# Fitting an antibody Fv to the helical face of CowN

Target, the N(2)-fixation sustaining protein CowN from Arcobacter nitrofigilis: MSNFEIRVNESYESFKNIDCFENACVVIDNMLRVLENPKNMNIYWKKIVPMIPKAYYDRDPKSDTKEELLYLVCSNSFYLDELFEKAEDEQAINALSKCEQECC

Starting Fv: VH: QVQLVQSGAEVKKPGASVKVSCKASGYTLPYYFINWVRQATGQGLEWMGWMLLKPGLTGYAQKFQGRVTMTRNTSISTAYMELSSLRSEDTAVYYCARDDVDRDTGELNLLDVWGQGTTVTVSS VL: QSVLTQPPSVSAAPGQKVTISCSGSSSIDDDDIVYWYQQLPGTAPKLLIYSNDKRPSGIPDRFSGSKSGTSATLGITGLQTGDEADYYCGTELYDGEIYFVFGGGTKLTVL

In silico complex, binder last:
Amino acid sequence: MSNFEIRVNESYESFKNIDCFENACVVIDNMLRVLENPKNMNIYWKKIVPMIPKAYYDRDPKSDTKEELLYLVCSNSFYLDELFEKAEDEQAINALSKCEQECC
Amino acid sequence: QVQLVQSGAEVKKPGASVKVSCKASGYTLPYYFINWVRQATGQGLEWMGWMLLKPGLTGYAQKFQGRVTMTRNTSISTAYMELSSLRSEDTAVYYCARDDVDRDTGELNLLDVWGQGTTVTVSS
Amino acid sequence: QSVLTQPPSVSAAPGQKVTISCSGSSSIDDDDIVYWYQQLPGTAPKLLIYSNDKRPSGIPDRFSGSKSGTSATLGITGLQTGDEADYYCGTELYDGEIYFVFGGGTKLTVL
């Protein structure tokens, strides 16, 4: 295998490991888990929760609302970070950071 | 065209519990917040708490913390409110009411659809 | 020491205008949103005004809402006998957790 083929294969494999729909779903999983504590729920998140697209609940990456889900996460990333940091939830912080870096 | 239909009137003794149901009919997304509000005869409205039917999140008014439990069965679009350790002061009409979001503006329509009410009488 | 204070009653003749005040305590700030509910005798409440001044579909424009600072006002023009009801203001607040509060209610009599 030539050096060129090796580098192309490495790029393809790295690109193939990113699943932005699943990354967004994992962020929403963590958001809803954090919001189970009523002290973390507020008026802002009460507006956002009803906006979660059907694609999330169906876990359907072929849904016509899957890109709506990613946009919801990316457009709220600042507030999600505040929520997760206030909750001191490292799993949620890491999930958000991954989604932001790979998909936003 | 969303309707909230509640279970029938209840008569209870002090110390008992009551469980009131609230069934959503019409097309309803699982993301609605359902509130519970009560009203004693000739008195004002008193908010008891909220629930998101899916995934079953809840928040309770401080006054009812420890006595109220809100649950749901999402397969039949039904929310429940259970109030324990009943006293005569708990005699009231109990309403469920939903919150909705205006998807065009992002604004909340709080308590925009109400159930018909369920009379609970606690008699000694 | 209610969070939202309403007059217990108001009255006016058919065709006239009334206003119903809803005064917030120090717990209420400028950013808090006020809602209004109409409760006709023997019925469940109905949403009348949301977001301080907006009407749901089906509510006639003779009902209006406004908010200035911590005080809100419901206005009803062209008063009809069918407007006799109890009127409640309400707001959603946050004090470590979400909670909703109603005013004490105002009985409107059309004379």

The site was a mostly helical stretch from target L32 to Y57, with hydrophobic M41, I43, V49 and P50 alongside positively charged K46 and K47. The Fv met it with all three VH loops and CDR-L3.

All structures and binding effects here were computed predictions, not experimental findings. Numbering is sequential along each chain, rather than by an antibody scheme. Binder residues are marked VH or VL, and unmarked residues belong to CowN. Each step began from the best design so far, called the reference.

## CDR-H1 and CDR-H2 along the helix

In step 1, L to Y at VH position 52 was predicted to improve binding. The leucine had touched only V49, while the tyrosine reached both V49 and P50, suggesting that the broad ring covered this nonpolar patch better. The variant became the reference.

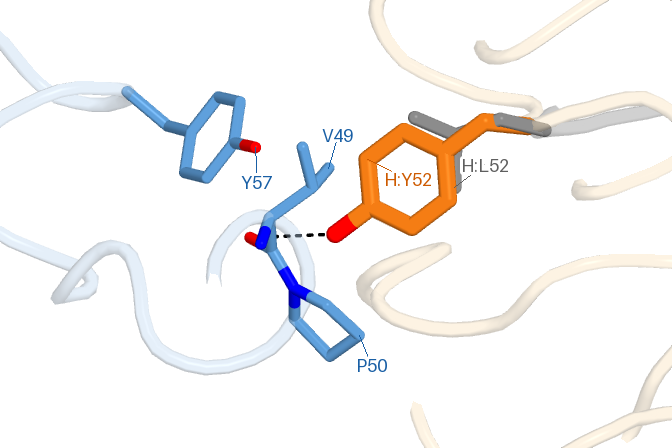
L to Y at VH position 52, with the old side chain in gray, the new one in orange and target V49, P50 and Y57 in blue. These views use one predicted model apiece and draw its polar contacts as dashes; the text counts only contacts that most of the models share.

Step 2, F to T at VH position 33 with K to Y at VH position 54, was predicted to reduce affinity. VH T33 kept the phenylalanine's contact with K46 but lost P50. VH Y54 still lay against Y57, without the earlier backbone hydrogen bond. Either loss could have mattered, and neither substitution was kept.

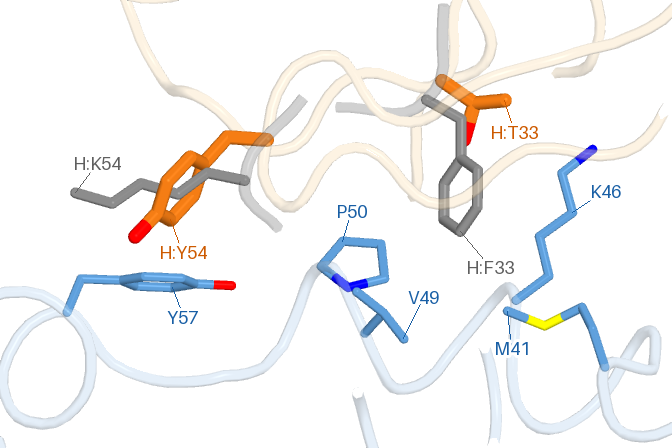
F to T at VH position 33 and K to Y at VH position 54, with target K46, P50 and Y57.

## CDR-L3 and the VH loops around M41 and K46

In step 3, swapping L to Y at VH position 29, G to W at VL position 96 and I to S at VL position 98 left a far weaker predicted binder. VH Y29 gained a contact with K54, but neither new VL residue engaged the target steadily, whereas VL I98 had touched M41, N42, I43 and K46. The cost could not be assigned to one substitution, and the reference stood.

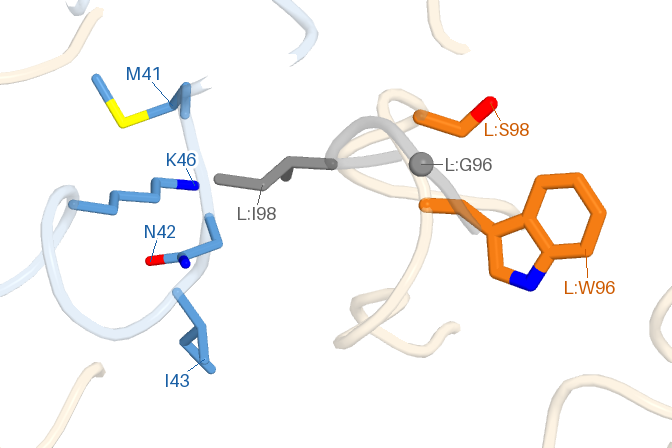
I to S at VL position 98 and G to W at VL position 96, with target M41, N42, I43 and K46.

Step 4 combined G to L at VH position 59, L to Q at VH position 108 and E to F at VL position 92: a large predicted setback. In the reference, VH L108 had rested against K46 and K47, and VL E92 had formed a salt bridge with K46. Losing these partners may have hurt, but the variant could not be placed reliably, so its contacts offered no explanation. It was dropped.

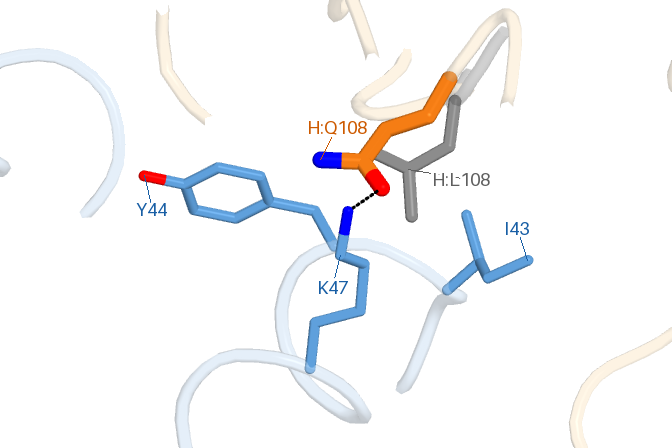
L to Q at VH position 108, with the old binder laid onto the new pose beside target I43, Y44 and K47.

For step 5, the model suggested that F to Y at VH position 33, G to F at VH position 59 and G to Y at VL position 96 slightly enhanced recognition. VH Y33 kept the contacts with K46 and P50 and added a hydrogen bond to the K46 backbone. VH F59 spread across E36, P38 and M41, where glycine had only grazed P38. VL Y96 remained at the fringe of P38 and K39. All three entered the reference.

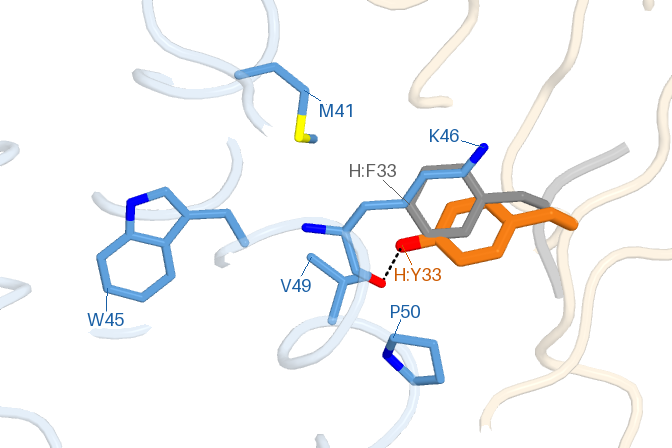
F to Y at VH position 33, with target W45, K46, V49 and P50.

In step 6, Y to F at VH position 33 with I to L at VL position 98 was predicted to impair binding. Removing the hydroxyl cost VH position 33 its hydrogen bond to the K46 backbone, although VH Y52 gained one. VL L98 kept M41 and N42 and added I43 and K46. These contacts did not clearly explain the decline, and the pair was discarded.

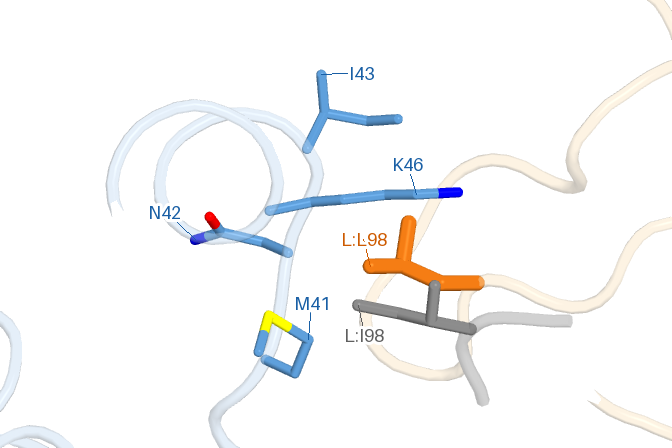
I to L at VL position 98, with target M41, N42, I43 and K46.

## The flanks at Y57 and N42

Step 7, P to W at VH position 55, was roughly neutral for computed affinity. Tryptophan met L32 and Y57 just as proline had, so the extra bulk apparently offered little. Proline stayed.

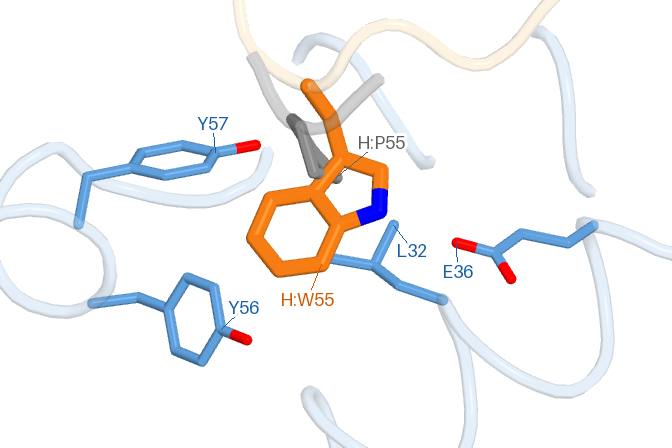
P to W at VH position 55, with target L32, E36, Y56 and Y57.

In step 8, swapping I to K at VL position 98 left a weaker binder in the model. Lysine retained N42 but lost M41. Its positive charge may have been unwelcome near the target's own lysines, and the reference kept isoleucine.

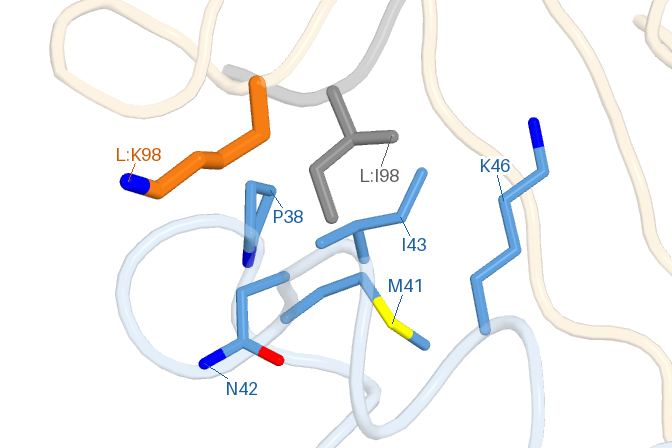
I to K at VL position 98, with target M41, N42, I43 and K46.

## CDR-H3 and CDR-H2 across the middle of the site

Step 9 paired L to Y at VH position 108 with E to Y at VL position 92: a predicted setback. Both tyrosines formed hydrogen bonds to K46, but the salt bridge from VL E92 disappeared. Neutral hydroxyls may have been poor replacements for a charged partner, though neither substitution was tested alone. Both were dropped.

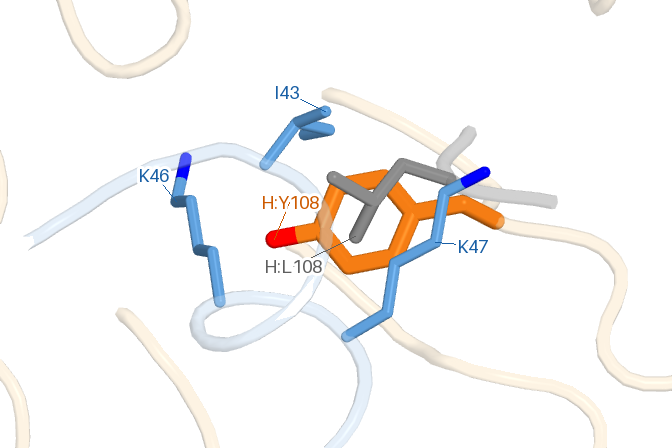
L to Y at VH position 108, with target I43, K46 and K47.

For step 10, the model suggested that Y to F at VH position 33, Y to I at VH position 52 and R to K at VH position 103 greatly hindered recognition. These positions lost, respectively, the hydrogen bond to the K46 backbone, the contact with P50 and the contact with M51. VH I52 resembled the starting leucine in reaching only V49, consistent with a preference for tyrosine there. The reference was unchanged.

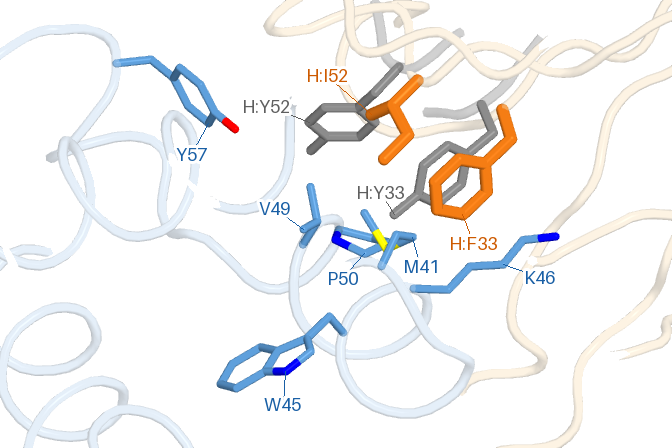
Y to F at VH position 33 and Y to I at VH position 52, with target K46, V49 and P50.

In step 11, G to Y at VH position 106 impaired modelled binding. Glycine had only brushed K47, whereas tyrosine made a backbone hydrogen bond to it and touched M51. Elsewhere, VH Y52 lost P50, VH L57 lost V49 and VH L108 lost I43, so the local gain may have disturbed the wider fit. Glycine was retained.

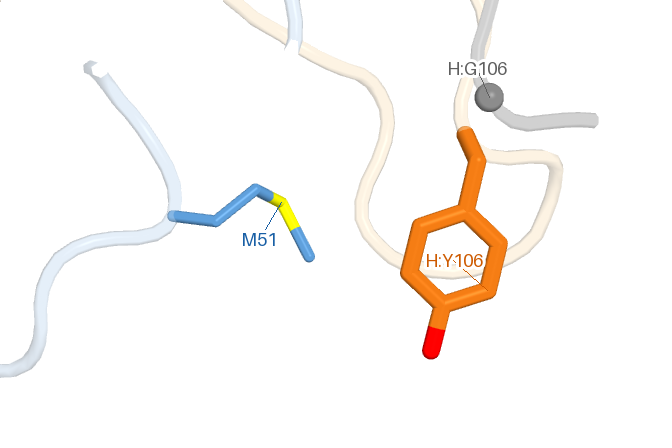
G to Y at VH position 106, with target M51.

Step 12, F to L at VH position 59, sharply reduced predicted affinity. Phenylalanine had spanned E36, P38 and M41, but leucine reached only P38. This single substitution suggested that the ring's reach and flat face mattered beyond simple hydrophobicity. Phenylalanine stayed.

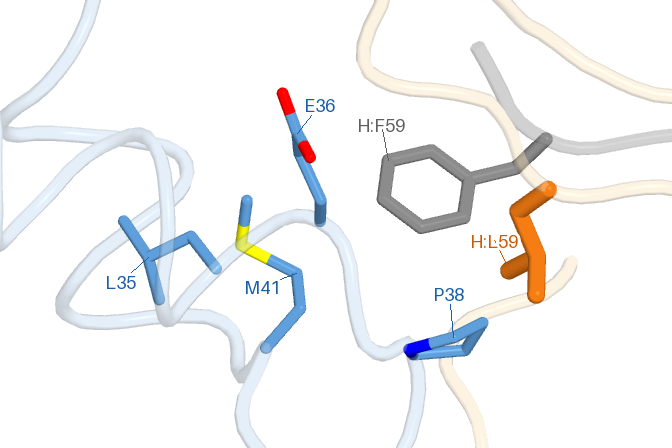
F to L at VH position 59, with target L35, E36, P38 and M41.

In step 13, swapping G to Q at VH position 106 and I to G at VL position 98 left an about equally good predicted binder. VH Q106 reached M51, while VL G98 gave up M41 and only skimmed N42 and I43. Either the effects cancelled or the isoleucine was dispensable. Neither substitution was carried forward.

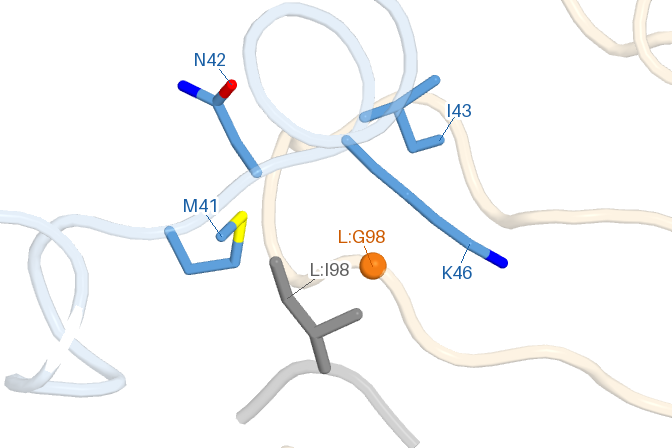
I to G at VL position 98, with target M41, N42, I43 and K46.

## VH positions facing K46

Step 14 was Y to D at VH position 33: a slight predicted improvement. Aspartate traded the ring's contacts with K46 and P50 for a salt bridge to K46, and VH Y52 took over the hydrogen bond to the K46 backbone. Charge pairing apparently made up for the lost ring, something threonine could not have offered. This became the reference.

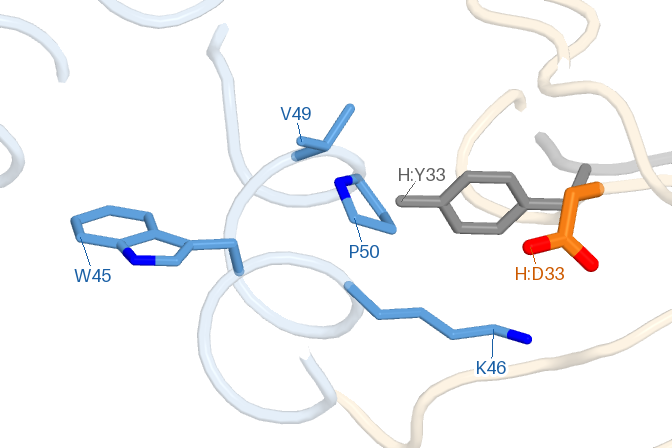
Y to D at VH position 33, with target W45, K46, V49 and P50.

For step 15, the model suggested that R to I at VH position 103 with L to E at VH position 110 slightly enhanced recognition. VH I103 lost the arginine's contact with M51, while VH E110 formed a salt bridge with K46, which leucine had scarcely reached. The bridge was a plausible cause, but its effect was not isolated. Both substitutions were kept.

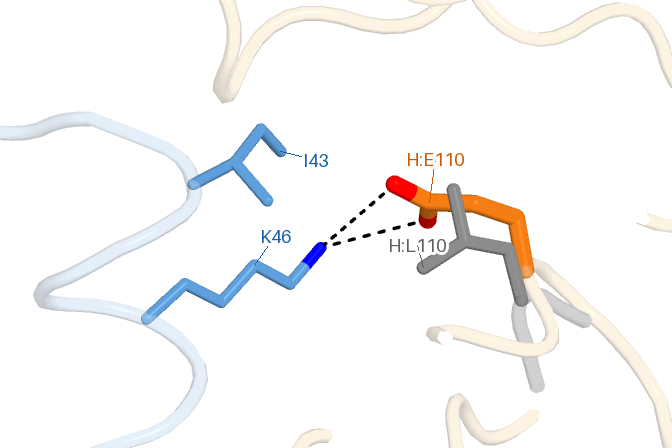
L to E at VH position 110, with target I43 and K46.

## The whole interface

The best design came from step 15: VH: QVQLVQSGAEVKKPGASVKVSCKASGYTLPYYDINWVRQATGQGLEWMGWMYLKPGLTFYAQKFQGRVTMTRNTSISTAYMELSSLRSEDTAVYYCARDDVDIDTGELNELDVWGQGTTVTVSS VL: QSVLTQPPSVSAAPGQKVTISCSGSSSIDDDDIVYWYQQLPGTAPKLLIYSNDKRPSGIPDRFSGSKSGTSATLGITGLQTGDEADYYCGTELYDYEIYFVFGGGTKLTVL

It carried VH D33, VH Y52, VH F59, VH I103, VH E110 and VL Y96. It was predicted to bind far better than the start, with a confidently modelled interface.

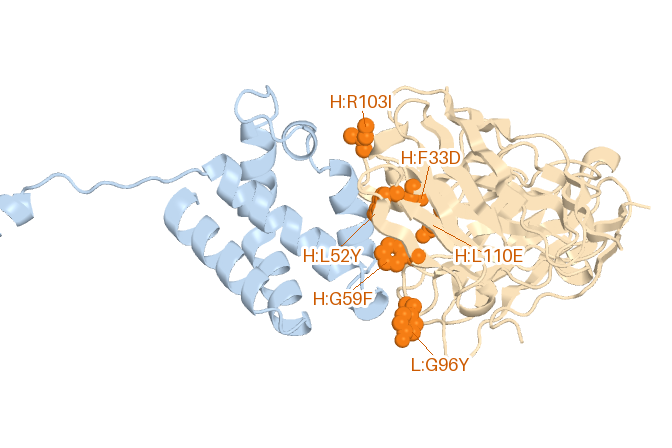
The final complex, with the target in pale blue, the binder in pale orange and side chains that differ from the start as orange spheres.

The predictions favored acidic partners for target K46. VH D99 and VH E110 supplied the salt bridges in the final model. VH D33 and VL E92 had done so earlier but no longer made steady contacts, so the acids should not be assumed to add up independently.

Around that lysine, the predictions favored well-placed aromatic rings: tyrosine at VH position 52 over V49 and P50, and phenylalanine at VH position 59 over P38 and M41. Hydrophobic VH W50, VH L108 and VL I98 added cover between M41 and K46, while proline sufficed at VH position 55.

The changes to avoid were aliphatic replacements at VH positions 52 and 59, lysine at VL position 98 and tyrosine at VH position 106. Both combinations that replaced VL E92 with an aromatic residue also lowered predicted binding.